Researcher: The target is the Coenzyme Q-binding protein COQ10 START domain-containing protein from Corethron hystrix.

Target sequence: MVHRSDVIQAPPEAVWSYLSVPKNWPEWDPDITSIVEGDGTDEAVMVEGSKMAVQFSNGMAGTCNFPVAEPHKFCRWEFSFFAGLMKGIGTFTLTPQESDDGTVTKFDYTFSMEGFVGSIMSVVGNKAIIEGTENGLANIAKHFAK

Starting binder: SDEEKKKLLKEIREKFKEILKILIKNGNYEMFWFLQMAMDIIYSESDLDVEQLEEILEHLEKGLEKLEKEENN

Modeller: All structures and outcomes here are computed predictions, with no assay behind them.

Researcher: The first round gives the binder leucine in place of Phe34, glutamine in place of Leu35 and lysine in place of Ile41. What happens?

Modeller: The modelled interface deteriorates sharply, leaving no reliable pose. In the starting design, which stays, Phe34 lies against the target's Met60, Phe82, Met86, Val117 and Met121, Leu35 against its Phe116 and Val117, and Ile41 against its Val124. A smaller side chain and two polar ones probably suit this oily surface poorly.

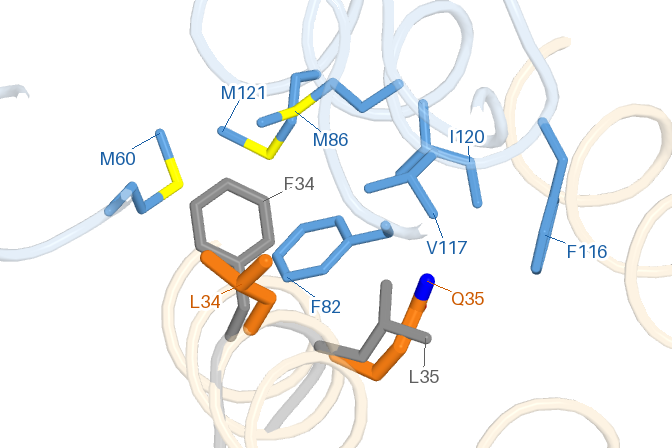
Leucine at 34 and glutamine at 35, overlaid on the earlier pose near Phe82, Phe116 and Val117, with old side chains gray, new ones orange and target residues blue. In every panel, a dashed line is a polar contact in that particular model; only those that persist from model to model count as bonds in the text.

Researcher: What about methionine in place of Ile41, alone?

Modeller: The modelled interface plainly improves, making this the current lead. Methionine, on the binder's second helix, keeps the contact with the target's Val124 and adds Met121. Its longer, flexible chain probably reaches further along that helix.

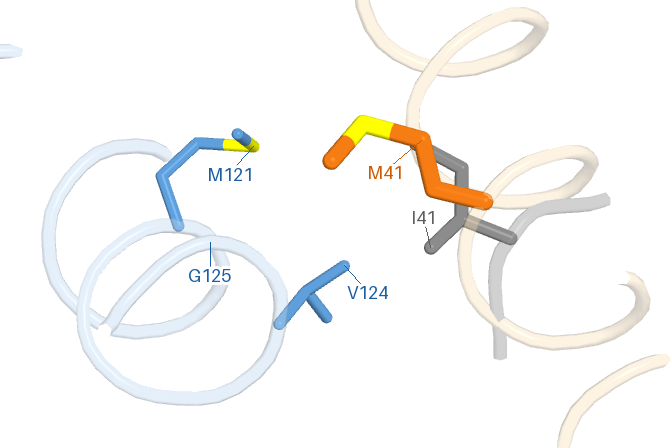
Methionine at 41 beside the target's Met121 and Val124.

Researcher: Next come aspartate in place of Leu35, leucine in place of Glu55 and proline in place of Ile56.

Modeller: Together they make the modelled interface deteriorate badly, and are dropped. No dependable pose remains. Leu35 was touching the target's Val117, Glu55 its Val123, and Ile56 both Val123 and Val124. Burying a charge or putting proline into the binder's third helix could each be responsible.

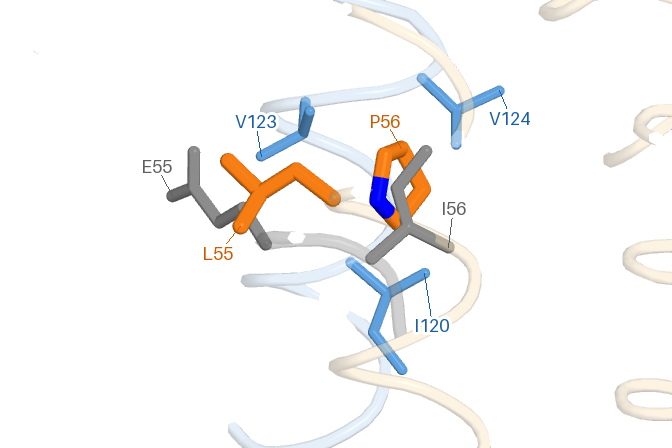
Proline at 56 and leucine at 55 near the target's Ile120, Val123 and Val124.

Researcher: And leucine in place of Met31?

Modeller: The modelled interface improves greatly, so this becomes the current lead. Methionine meets the target's Phe82, Leu85 and Phe116, whereas leucine meets Phe82 and Val117, and the binder's Glu30 eases off Phe82. Those contacts alone don't explain so large a gain, though the less flexible leucine may fit more snugly.

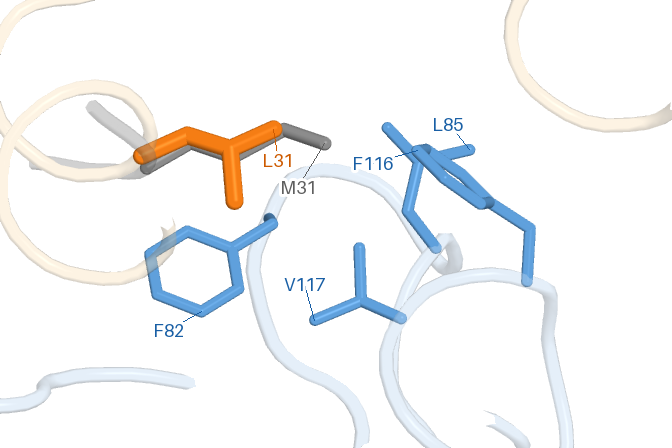
Leucine at 31 among the target's Phe82, Leu85, Phe116 and Val117.

Researcher: How do glutamate in place of Leu48, asparagine in place of Gln52 and serine in place of Gly63 fare?

Modeller: The modelled interface deteriorates severely, and the current lead stands. The variant has no trustworthy pose. Previously, Gln52 rested on the target's Val123, loop residue Leu48 grazed it, and Gly63 grazed the target's Phe116. Losing cover over Val123 may matter, but these modest contacts identify no culprit.

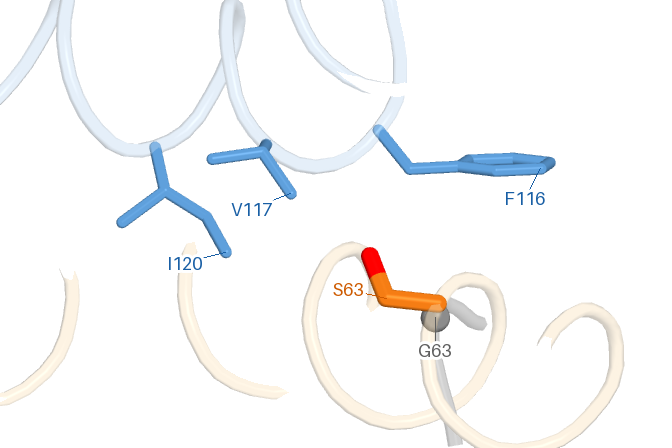
Serine at 63 near the target's Phe116, Val117 and Ile120.

Researcher: Suppose we put methionine in place of Leu35.

Modeller: The modelled interface holds about steady, so leucine stays. Both side chains lie on the target's Val117, and being similarly sized and hydrophobic, they seem interchangeable here.

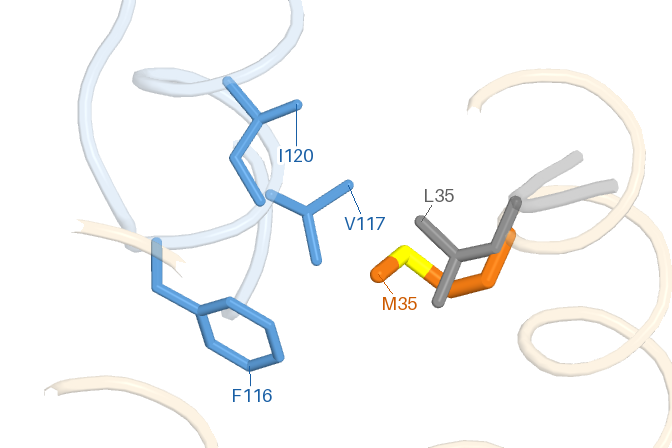
Methionine at 35 beside the target's Phe116, Val117 and Ile120.

Researcher: And isoleucine in place of Leu35?

Modeller: This time the modelled interface deteriorates markedly, and the mutation is discarded. Isoleucine still touches the target's Val117, so the contacts don't explain it. Unlike leucine and methionine, it branches right next to the backbone, which may crowd the binder's helix.

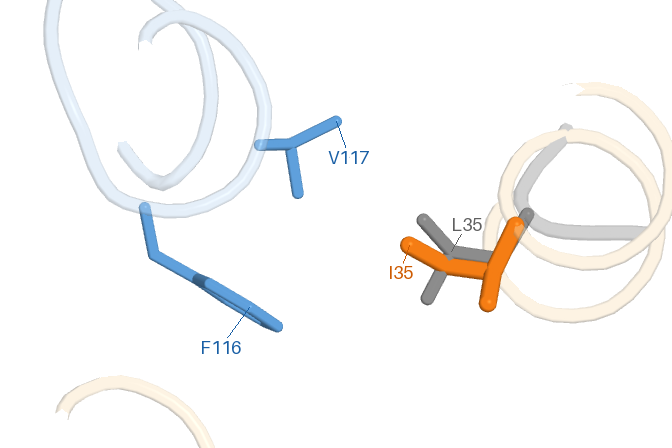
Isoleucine at 35 beside the target's Phe116 and Val117.

Researcher: Now the third helix gets valine in place of Glu55, asparagine in place of His59 and tyrosine in place of Lys66.

Modeller: The modelled interface clearly improves, and all three enter the current lead. Valine keeps the contact with the target's Val123, and tyrosine the one with Leu85. Asparagine adds the target's Phe116 to histidine's partners, Ser119 and Ile120, while the binder's Ile56 loses Val124. Removing charges beside hydrophobic residues plausibly helps, though no mutation can be credited alone.

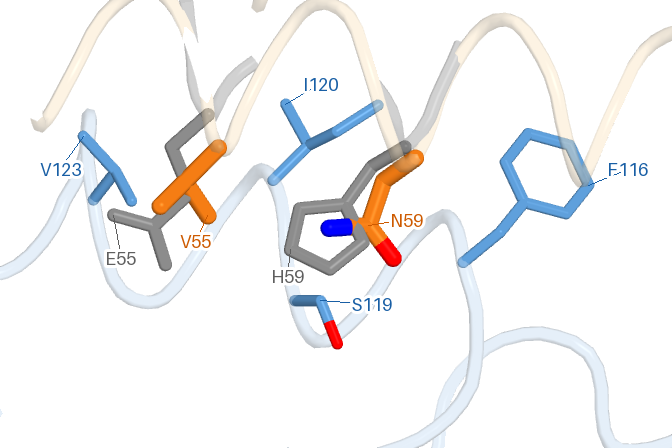
Asparagine at 59 and valine at 55 near the target's Phe116, Ser119, Ile120 and Val123.

Researcher: What follows from asparagine in place of Glu30, valine in place of Leu31, tryptophan in place of Ala38 and tryptophan in place of Gly63?

Modeller: The modelled interface deteriorates heavily, so none is kept. The binder sits differently: Trp63 presses on the target's Val117 and Ile120, and Asn30 brushes Gly59 instead of Phe82. Val31 loses leucine's hold on the target's Phe82 and Val117, and Trp38 finds no stable partner where alanine skimmed Met121. The bulky rings may force this shift, though valine could contribute.

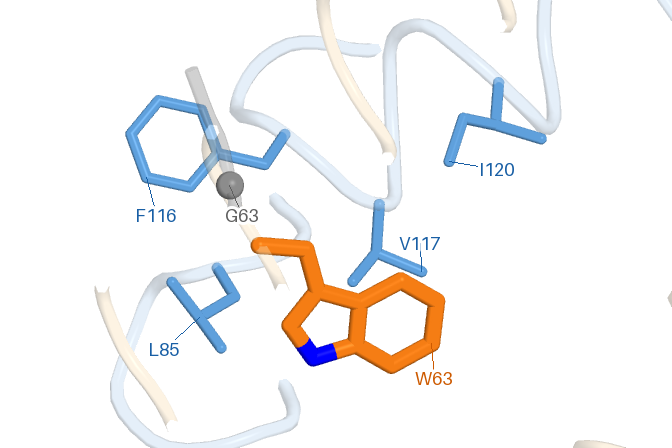
Tryptophan at 63 near the target's Phe116, Val117 and Ile120.

Researcher: Take lysine in place of Glu30, tyrosine in place of Leu31, histidine in place of Phe34 and glutamate in place of Gln52.

Modeller: Here the modelled interface deteriorates drastically, and the current lead is unchanged. No convincing pose emerges. Leu31 and Phe34 were covering the target's Phe82 and Val117, where more polar rings probably fit poorly. The new charges, at positions formerly by the target's Phe82 and Val123, may also hurt.

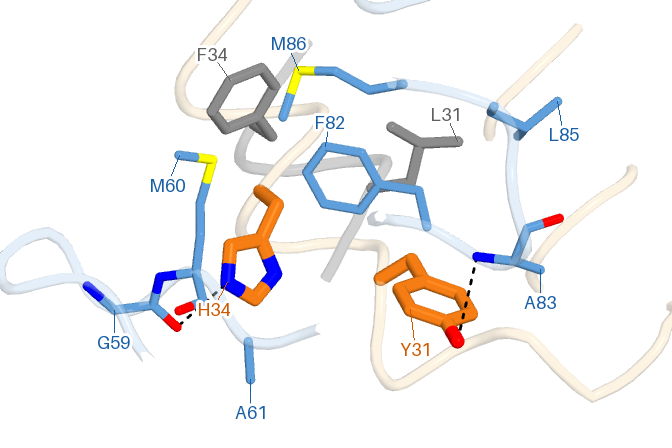
Histidine at 34 and tyrosine at 31 near the target's Met60, Phe82, Leu85 and Met86.

Researcher: What of isoleucine in place of Leu35, threonine in place of Val55 and phenylalanine in place of Leu60?

Modeller: The modelled interface deteriorates steeply, and the set is left behind. These positions were touching the target's Val117, Val123 and Ile120 respectively, and now the pose is uncertain. Isoleucine at 35 is damaging by itself, so this says little about the other two.

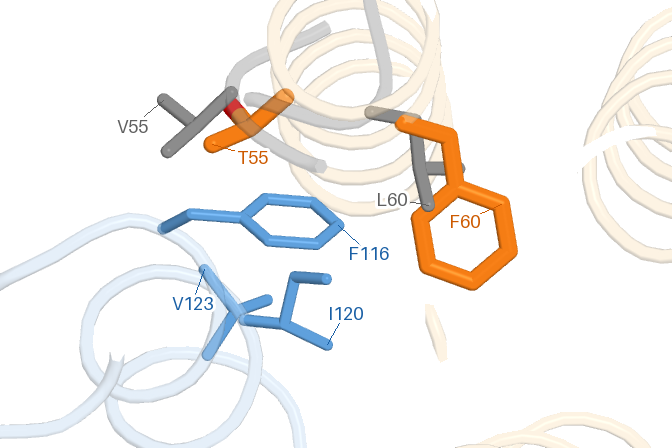
Phenylalanine at 60 and threonine at 55 near the target's Phe116, Ile120 and Val123.

Researcher: Does aspartate in place of Glu30 matter?

Modeller: The modelled interface is essentially unchanged, and glutamate remains. Either acid only skims the target's Phe82, presumably offering little to its nonpolar ring.

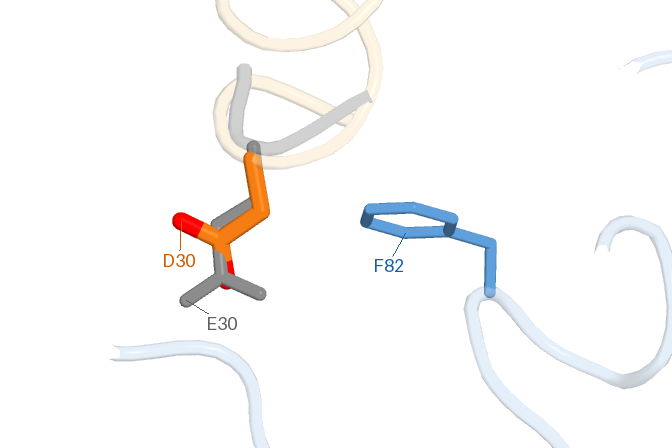
Aspartate at 30 near the target's Phe82.

Researcher: Consider valine in place of Glu30, methionine in place of Leu35, leucine in place of Ala38 and threonine in place of Gly63.

Modeller: With these the modelled interface distinctly improves, and the current lead takes all four. Val30 settles on the target's Met60 and Phe82, and Leu38 on Ile120 and Met121, where the old residues hardly made contact. Met35 stays on the target's Val117, while Thr63 just brushes Phe116 and Val117.

Elsewhere, the binder's Trp33 gains the target's Asn58, Ile56 gains Ile120 and Val124, and Leu31 loses Val117. Fuller hydrophobic packing at 30 and 38 is a likely explanation, though neither mutation is isolated.

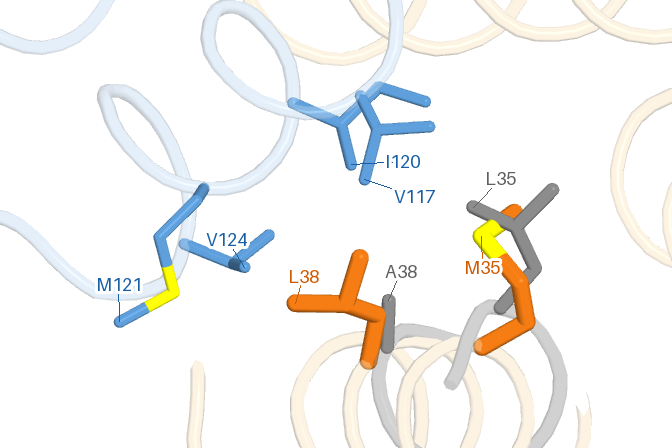
Leucine at 38 and methionine at 35 beside the target's Val117, Ile120, Met121 and Val124.

Researcher: What does valine in place of Leu31 do alone?

Modeller: The modelled interface deteriorates dramatically, so leucine is retained. Its contact with the target's Phe82 gives way to no credible pose at all. Valine may be too short to reach the ring as leucine and methionine do, and it suits helices less well.

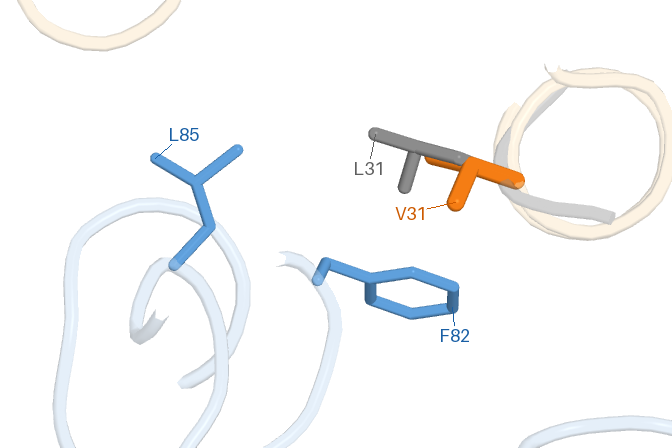
Valine at 31, overlaid on the earlier pose near the target's Phe82 and Leu85.

Researcher: And glycine in place of Ser44?

Modeller: The modelled interface stays much the same, and serine is kept. Neither residue, on the binder's second helix, makes lasting contact with the target, which is probably why.

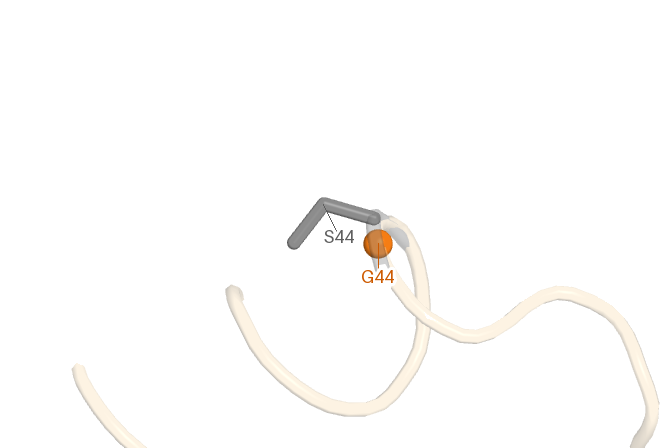
Glycine at 44, with no target residue close enough to draw.

Researcher: How about valine in place of Leu38, methionine in place of Gln52, glutamate in place of Ile56 and glutamate in place of Tyr66?

Modeller: The modelled interface deteriorates profoundly, and the set is rejected. No pose is predicted with confidence. Leu38 was covering the target's Ile120 and Met121, Gln52 its Val123, Ile56 its Ile120, Val123 and Val124, and Tyr66 its Leu85. Charges against these oily residues are a plausible cause, as is the shorter side chain at 38.

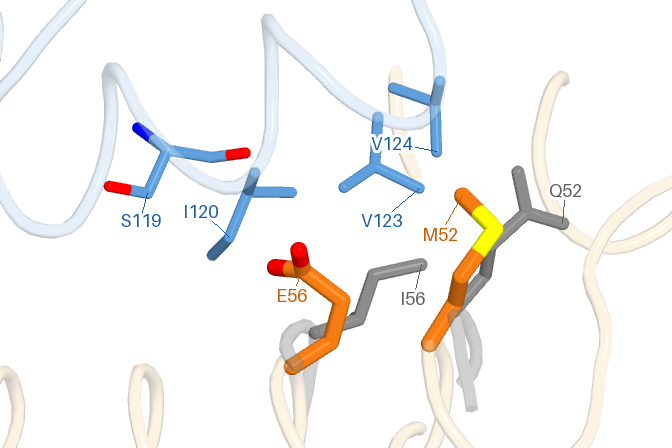
Glutamate at 56 and methionine at 52, overlaid on the earlier pose near the target's Ile120, Val123 and Val124.

Researcher: Which design comes out best?

Modeller: The one from the round that introduces Val30, Met35, Leu38 and Thr63, which also carries Leu31, Met41, Val55, Asn59 and Tyr66. Its interface is confidently modelled, and its predicted binding is far better than the starting design's.

Final binder: SDEEKKKLLKEIREKFKEILKILIKNGNYVLFWFMQMLMDMIYSESDLDVEQLEVILENLEKTLEYLEKEENN

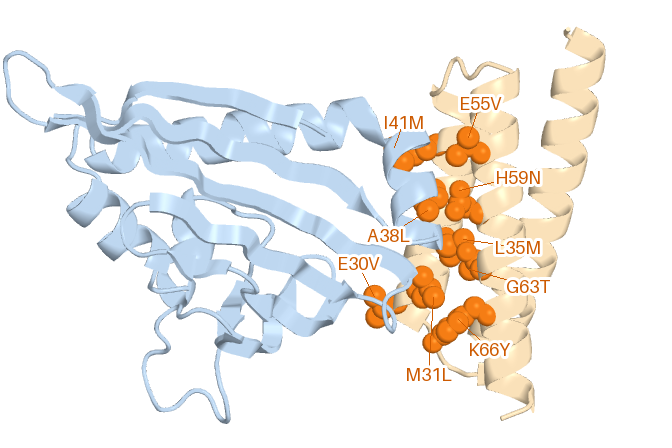
The final complex, with the target pale blue, the binder pale orange and side chains that differ from the start as orange spheres.

Researcher: What does this target want from a binder?

Modeller: The predictions favor hydrophobic cover over the target's helix from Phe116 to Val124 and the neighbouring Met60, Phe82, Leu85 and Met86. On the binder's second helix, that means leucine at 31 against Phe82, leucine or methionine at 35 against Val117, and methionine at 41 against Val124. Phe34 spans the patch, and is replaced only in combinations that fare badly.

On the binder's third helix, Ile56 and Leu60 cover the target's Ile120. Val55, Asn59 and Tyr66 are favored as a group, as is the set containing the medium-sized hydrophobics Val30 and Leu38.

The clearest things to avoid are side chains branched next to the backbone at 31 and 35. With less certainty, because they appear only in combinations, the predictions also disfavor charges at 35, 41 and 56, proline at 56, and tryptophan at 38 and 63.